Editing a minibinder against a Bet v I/Major latex protein domain

The target is a Bet v I/Major latex protein domain-containing protein from the plant order Lamiales. Its binding site combines a helix bearing charged and hydrophobic side chains with neighbouring strands and loops.

Target sequence: MGITKLSQEIKVQISPKRFFKAMVTESETNLPKVIPKAIKSVEILHGDGGSGTIRKTTFADGSAATYKIHALETENYECKFSMIEGSTLGDKLESIHFDQKIVDTKDGGCIVKLETEYHTKGDIQLSDDEIKVAKEQNIGYYSLAEETLLANPSICA

Starting 85-residue minibinder: SEAVDFLIRVLRRMPAEPSTWAEARRRVLRFRRRYEARSRGGRVAASDDDEGETEQDEEYVEELAKYDPDELLPVIDFFLLLLPQ

Backbone model:
């Protein structure tokens, strides 16, 4: 029943078009290539990649998560989606909701403006330490993708 | 706290060095086991991990062992939970 909201801006040295393609619009093809350390495969279970899509990510250890796409605004480089199933939710979380906007920095890079909501079961609250961990994990996710894209100019070119 | 901030910086290095986060998860679990044993005065059971990464991880274990494991172990556990995110 509790909701913890996080707001982060993460600078990435990849163009907004290329980063959005890698992470969002062609993600089922590209995420395993872009974040190979973490992602084994991505499957579309329902939908066409836009609003209403149900997507399954299988992680490198064989565990999985199910995501629902609520909104995809390709012209604005924005995607709203939620993790609705997965071992990541553990005992405390019912779901994790993301509003991801990619904004051109006009220097060849972009900023990811990420709004995250952690929806907790019952009256559970995330601690300040748990919030710190959550922020760092989000940063790490985008950093892994950036690393691959910088090292491999042809990926999602 | 400063201890938690330091711990998070140490943990963030774990996914970056191995080739997969499955390996990263195993490294964090090994780190957790060694930290818990050291901080509570026990000895770590025999392990075949004695490579350079293990030596660096052991230095971090020693530095963190002076802090309260009841404070730091839950942080490690939450990091592990969110690792596949």

Every structure and outcome here is a computed view of the interface, not a laboratory measurement. All edits are to the binder, and each mutant is compared with the reference, the best design so far.

Mutant 1 changes leucine 82 to serine. This loop leucine rests against target Ala134 and Gln137. Does the edit leave affinity intact?

Result: No, predicted affinity drops sharply. The binder can no longer be placed reliably, probably because small, polar serine cannot replace leucine's hydrophobic packing.

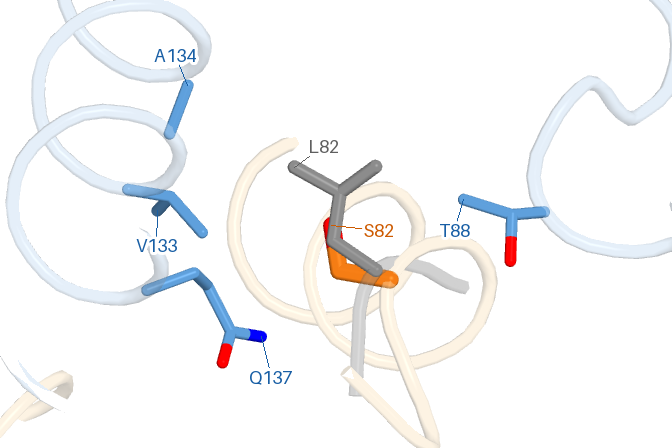
Leucine 82 to serine, with the old side chain gray, the new one orange, and target Thr88, Val133, Ala134 and Gln137 blue. Dashes in these pictures mark polar contacts in a single prediction; the text follows the consensus of the predictions, so the two can differ.

Mutant 2 changes aspartate 5 to glutamine in helix 1. The aspartate forms a salt bridge with target Lys132. How does this mutant stack up against the reference?

Result: Behind it in predicted binding. Its placement is uncertain, and the likely cost is the lost charge pairing.

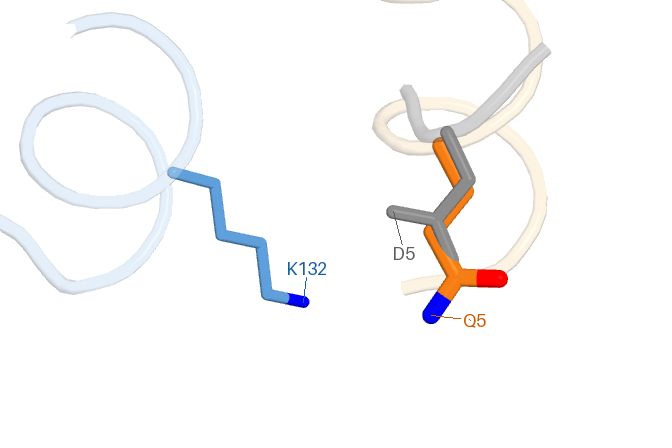
Aspartate 5 to glutamine, beside target Lys132.

Mutant 3 changes proline 15 to glutamine in helix 1 and serine 19 to aspartate in the following loop. Both old residues graze target Lys37. Is it worse at binding?

Result: No, it is predicted to be far better, and becomes the reference. Gln15 brushes target Gln137, Asp19 brushes target Lys37, and binder Trp21 loses its packing against that lysine. These contacts do not explain the gain.

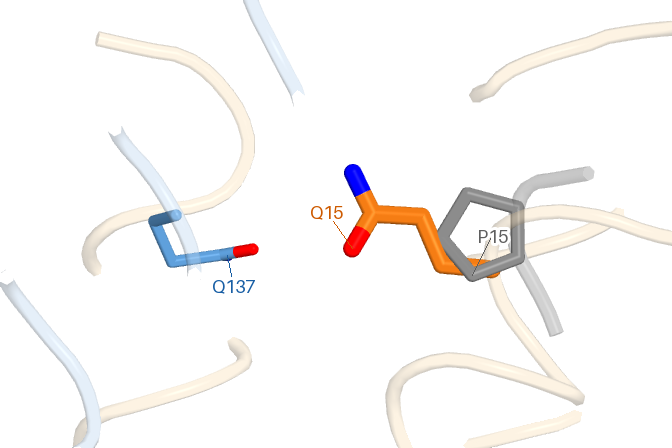
Proline 15 to glutamine, beside target Gln137.

Mutant 4 changes glutamine 15 to leucine and alanine 16 to arginine. Gln15 lightly touches target Gln137, while Ala16 makes a backbone hydrogen bond to target Lys37. Do the edits improve recognition?

Result: No, predicted recognition worsens. Arg16 keeps the backbone bond and adds a hydrogen bond to target Ser143 and a salt bridge to Glu147. Leu15 makes only glancing contacts, however, and binder Leu82 loses a backbone bond to target Gln137. Added contacts need not make a better design.

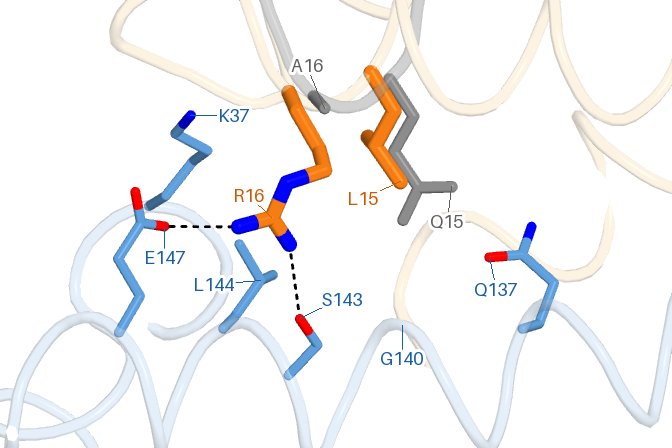
Alanine 16 to arginine and glutamine 15 to leucine, with target Lys37, Gln137, Ser143 and Glu147.

Mutant 5 changes isoleucine 8 to glutamate and proline 18 to tryptophan. Ile8, in helix 1, lies against target Lys132, Val133 and Glu136, and loop residue Pro18 skims target Lys37. Is the pair deleterious to binding?

Result: Yes, severely so in the prediction, which finds no dependable binding position. Glutamate may be unwelcome beside a valine and another acid, though the bulky tryptophan could also be responsible.

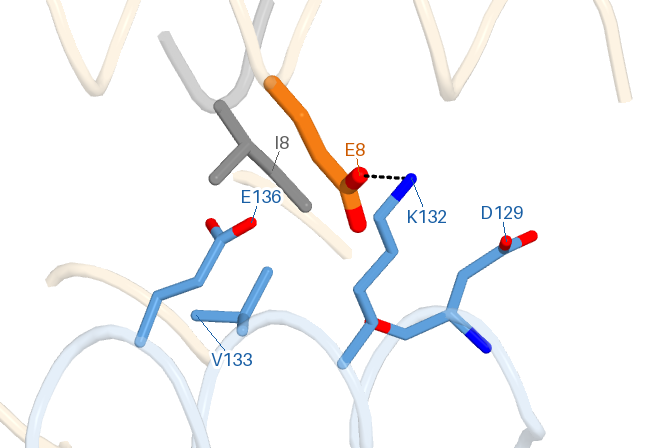
Isoleucine 8 to glutamate, with target Asp129, Lys132, Val133 and Glu136.

For mutant 6, imagine changing only glutamine 15 to threonine and phenylalanine 79 to methionine. Both old residues touch target Gln137, and Phe79, in helix 4, also covers target Val133. How would affinity compare?

Result: Lower predicted affinity than the reference. Thr15 makes a backbone hydrogen bond to target Lys37, and Met79 meets only target Val133. Both positions lose contact with target Gln137, a plausible cause.

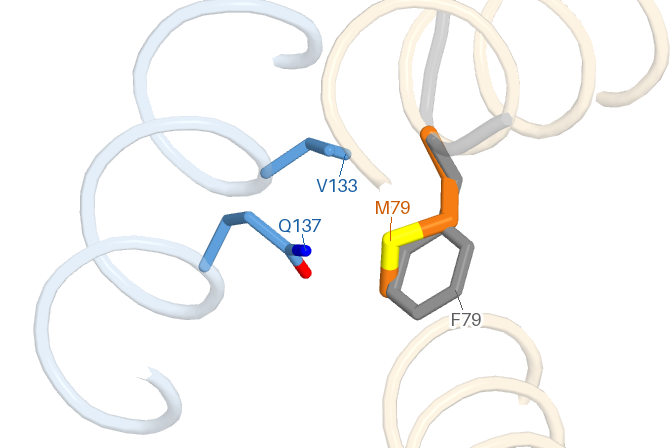
Phenylalanine 79 to methionine, with target Val133 and Gln137.

Mutant 7 changes valine 4 to histidine in helix 1 and tryptophan 21 to histidine in helix 2. Val4 touches target Asp129. Trp21 leans on target Ala38 and Phe59 and bonds backbone to backbone with Lys37. Does affinity stay intact?

Result: No, computed affinity falls steeply, and no reliable complex emerges. Losing the large indole surface may matter, but neither edit is tested alone.

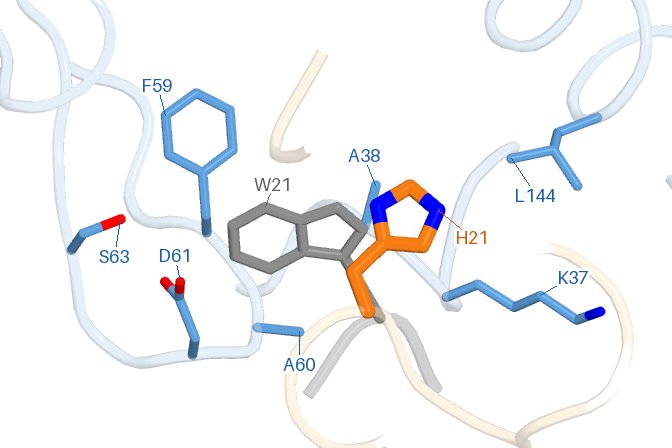
Tryptophan 21 to histidine, with target Lys37, Ala38, Phe59 and Leu144.

Mutant 8 changes arginine 12 to methionine in helix 1. The arginine lies along target Glu136 and forms a salt bridge with it. How does this mutant stack up?

Result: Ahead in predicted binding, so the edit is kept. Met12 retains the packing without the salt bridge. Binder Gln15 gains a hydrogen bond to target Gln137, while binder Leu82 loses its backbone bond there and gains contact with target Val133. Methionine may let neighbouring residues settle more favorably.

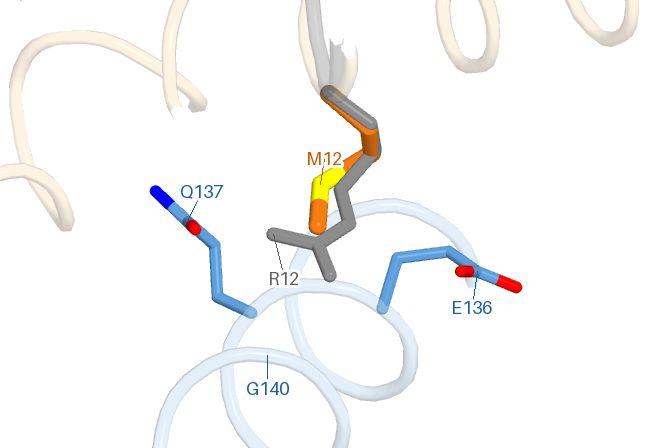
Arginine 12 to methionine, with target Glu136, Gln137 and Gly140.

Mutant 9 makes two loop edits, proline 18 to alanine and leucine 83 to asparagine. In this reference, Pro18 has a backbone hydrogen bond to target Lys37, and Leu83 hardly reaches target Gln137. Is it worse at binding?

Result: No, it is predicted to be better, and both edits carry forward. Ala18 keeps the backbone bond. Asn83 meets target Phe59 and hydrogen bonds to Ser63 and Thr88. Binder Pro84 gains contact with target Tyr141, and binder Gln85 a backbone bond to target Tyr67. An amide plausibly suits the serine and threonine hydroxyls, although Ala18 may contribute.

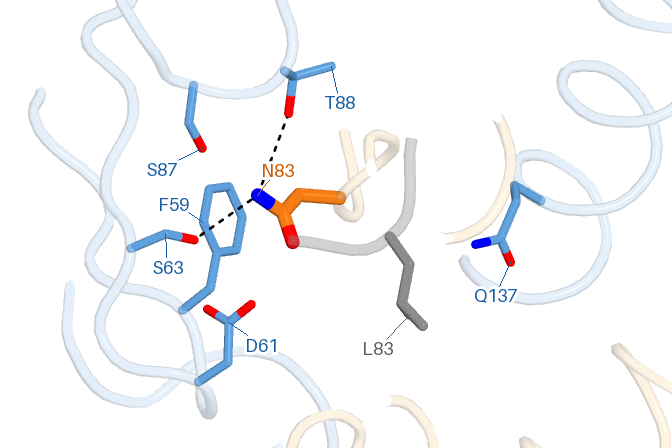
Leucine 83 to asparagine, with target Phe59, Ser63 and Thr88.

Mutant 10 changes phenylalanine 78 to isoleucine in helix 4. The ring spans target Leu126, Glu130 and Val133. Does the edit improve recognition?

Result: No, modelled recognition worsens greatly. Ile78 misses target Leu126, and binder Leu81 and Leu82 also lose some packing. The shorter, branched side chain apparently lacks the ring's reach.

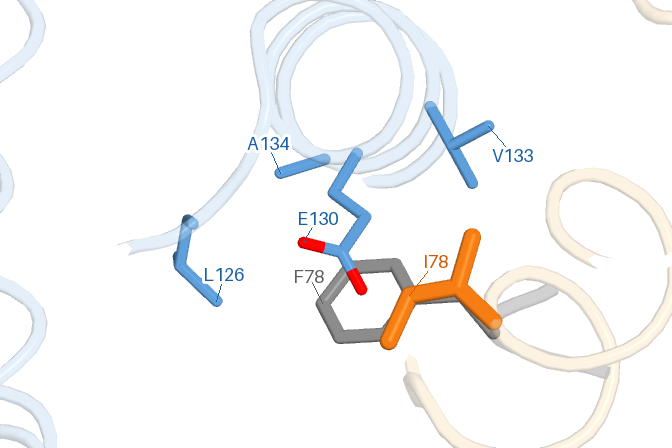
Phenylalanine 78 to isoleucine, with target Leu126, Glu130, Val133 and Ala134.

Mutant 11 changes valine 4 to histidine and glutamine 15 to isoleucine. Val4 sits against target Asp129, and Gln15 hydrogen bonds to target Gln137. Are these edits deleterious?

Result: Yes, predicted binding suffers heavily. His4 adds a hydrogen bond to target Asp129, while Ile15 trades the bond to target Gln137 for a backbone bond to Lys37. Both mutants containing His4 fare badly, but the missing glutamine is also a suspect.

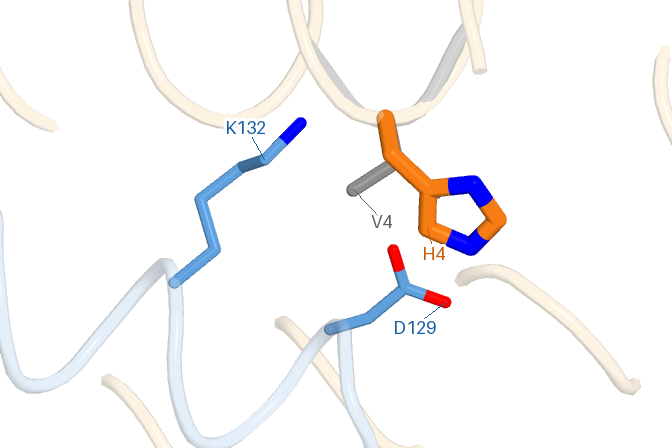
Valine 4 to histidine, with target Asp129 and Lys132.

For mutant 12, imagine changing alanine 18 to leucine and proline 84 to aspartate. Ala18 has a backbone bond to target Lys37. Pro84, in the tail, nestles against target Ala38, Phe59 and Tyr141, with a backbone bond to Tyr67. How would affinity compare?

Result: Much lower predicted affinity. Leu18 keeps its bond, but Asp84 only skirts target Phe59 and Thr88, and binder Gln85 loses its hold on target Tyr67 and Phe98. A charge probably suits this aromatic patch poorly, though Leu18 may share the blame.

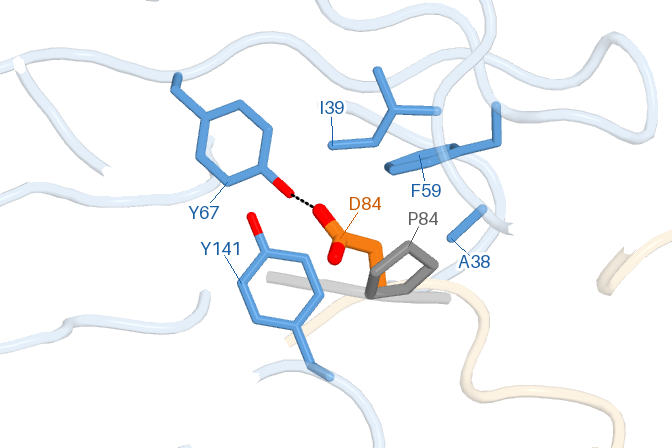
Proline 84 to aspartate, with target Ala38, Phe59, Tyr67 and Tyr141.

Mutant 13 changes phenylalanine 79 to glutamine and proline 84 to leucine. Phe79 covers target Val133 and Gln137, and Pro84 occupies that aromatic patch. Is affinity left intact?

Result: Yes, predicted affinity is about the same, and the reference stays. Gln79 touches target Val133 and hydrogen bonds to Gln137, while Leu84 retains contact with target Phe59. New packing by binder Trp21 and Ala22 may offset losses at Leu81 and Leu82.

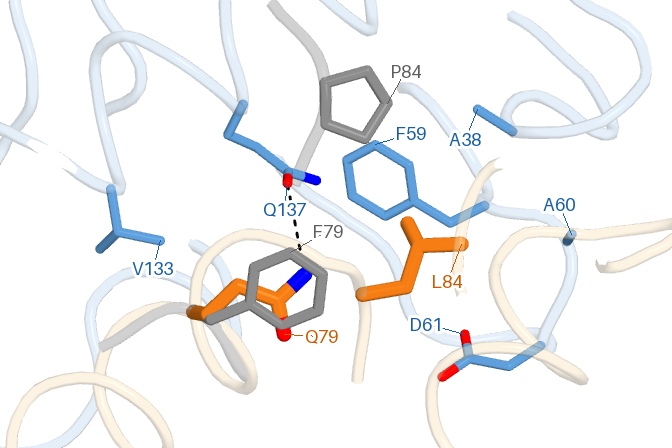
Proline 84 to leucine and phenylalanine 79 to glutamine, the old binder laid onto the new pose, with target Ala38, Phe59, Val133 and Gln137.

Mutant 14 changes glutamine 85 to isoleucine at the binder's C-terminus. The glutamine touches target Phe98 and Tyr141 and has a backbone bond to Tyr67. How does this mutant stack up?

Result: Roughly level in predicted binding, and it is not adopted. Ile85 keeps those contacts and adds target Phe81, Asn138 and Tyr142. Why the extra packing brings no gain is unclear.

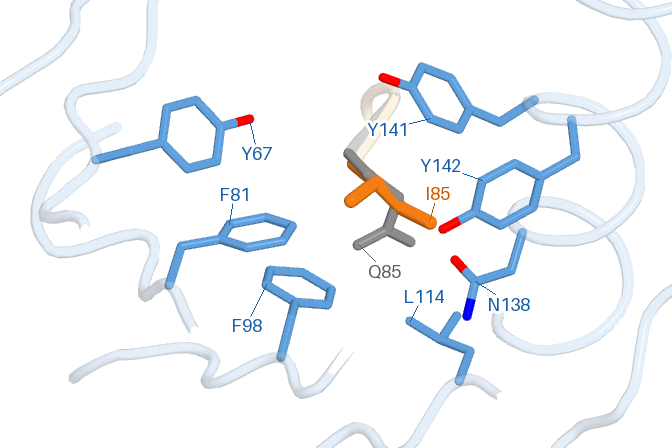
Glutamine 85 to isoleucine, with target Tyr67, Phe81, Phe98, Asn138, Tyr141 and Tyr142.

Mutant 15 changes arginine 25 to glutamine in helix 2. The arginine makes only faint contact with target Asp61 and Gln137. Is this mutant worse at binding?

Result: No, it is predicted to be about equivalent, and the reference stands. Gln25 still grazes target Asp61, though binder Asn83 and Pro84 shed some contacts. Position 25 seems peripheral.

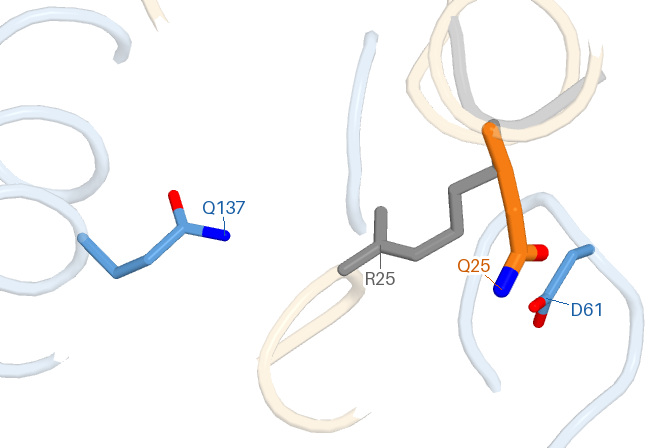
Arginine 25 to glutamine, with target Asp61 and Gln137.

The best design overall is mutant 9, predicted to bind far better than the start. Its new residues are Met12, Gln15, Ala18, Asp19 and Asn83.

Final sequence: SEAVDFLIRVLMRMQAEADTWAEARRRVLRFRRRYEARSRGGRVAASDDDEGETEQDEEYVEELAKYDPDELLPVIDFFLLLNPQ

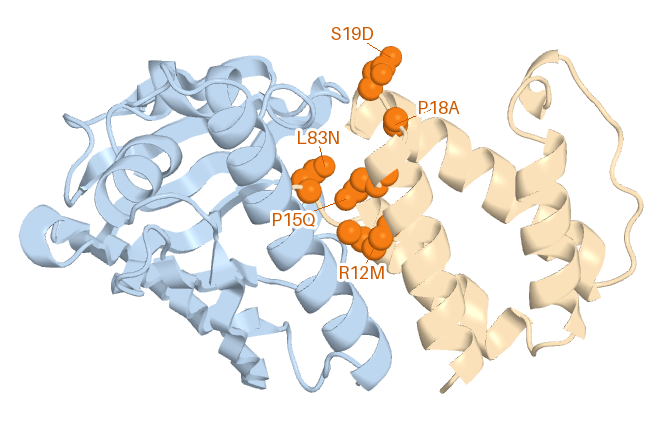
The final complex, target pale blue and binder pale orange, with side chains that differ from the start as orange spheres.

The predictions favor hydrophobic cover around target Val133, supplied by an aromatic ring at binder position 78, leucine at 82 and probably isoleucine at 8. They favor an acid at 5 facing target Lys132, but methionine over arginine at 12 facing target Glu136. Paired edits suggest, less firmly, valine at 4, tryptophan at 21, glutamine at 15 for target Gln137, asparagine at 83 for target Ser63 and Thr88, and a nonpolar residue at 84. Binder positions 25 and 85 appear to allow some variation. The edits to avoid are those that shrink the side chain at 78 or 82, neutralize position 5 or, probably, put an acid at 8 or 84.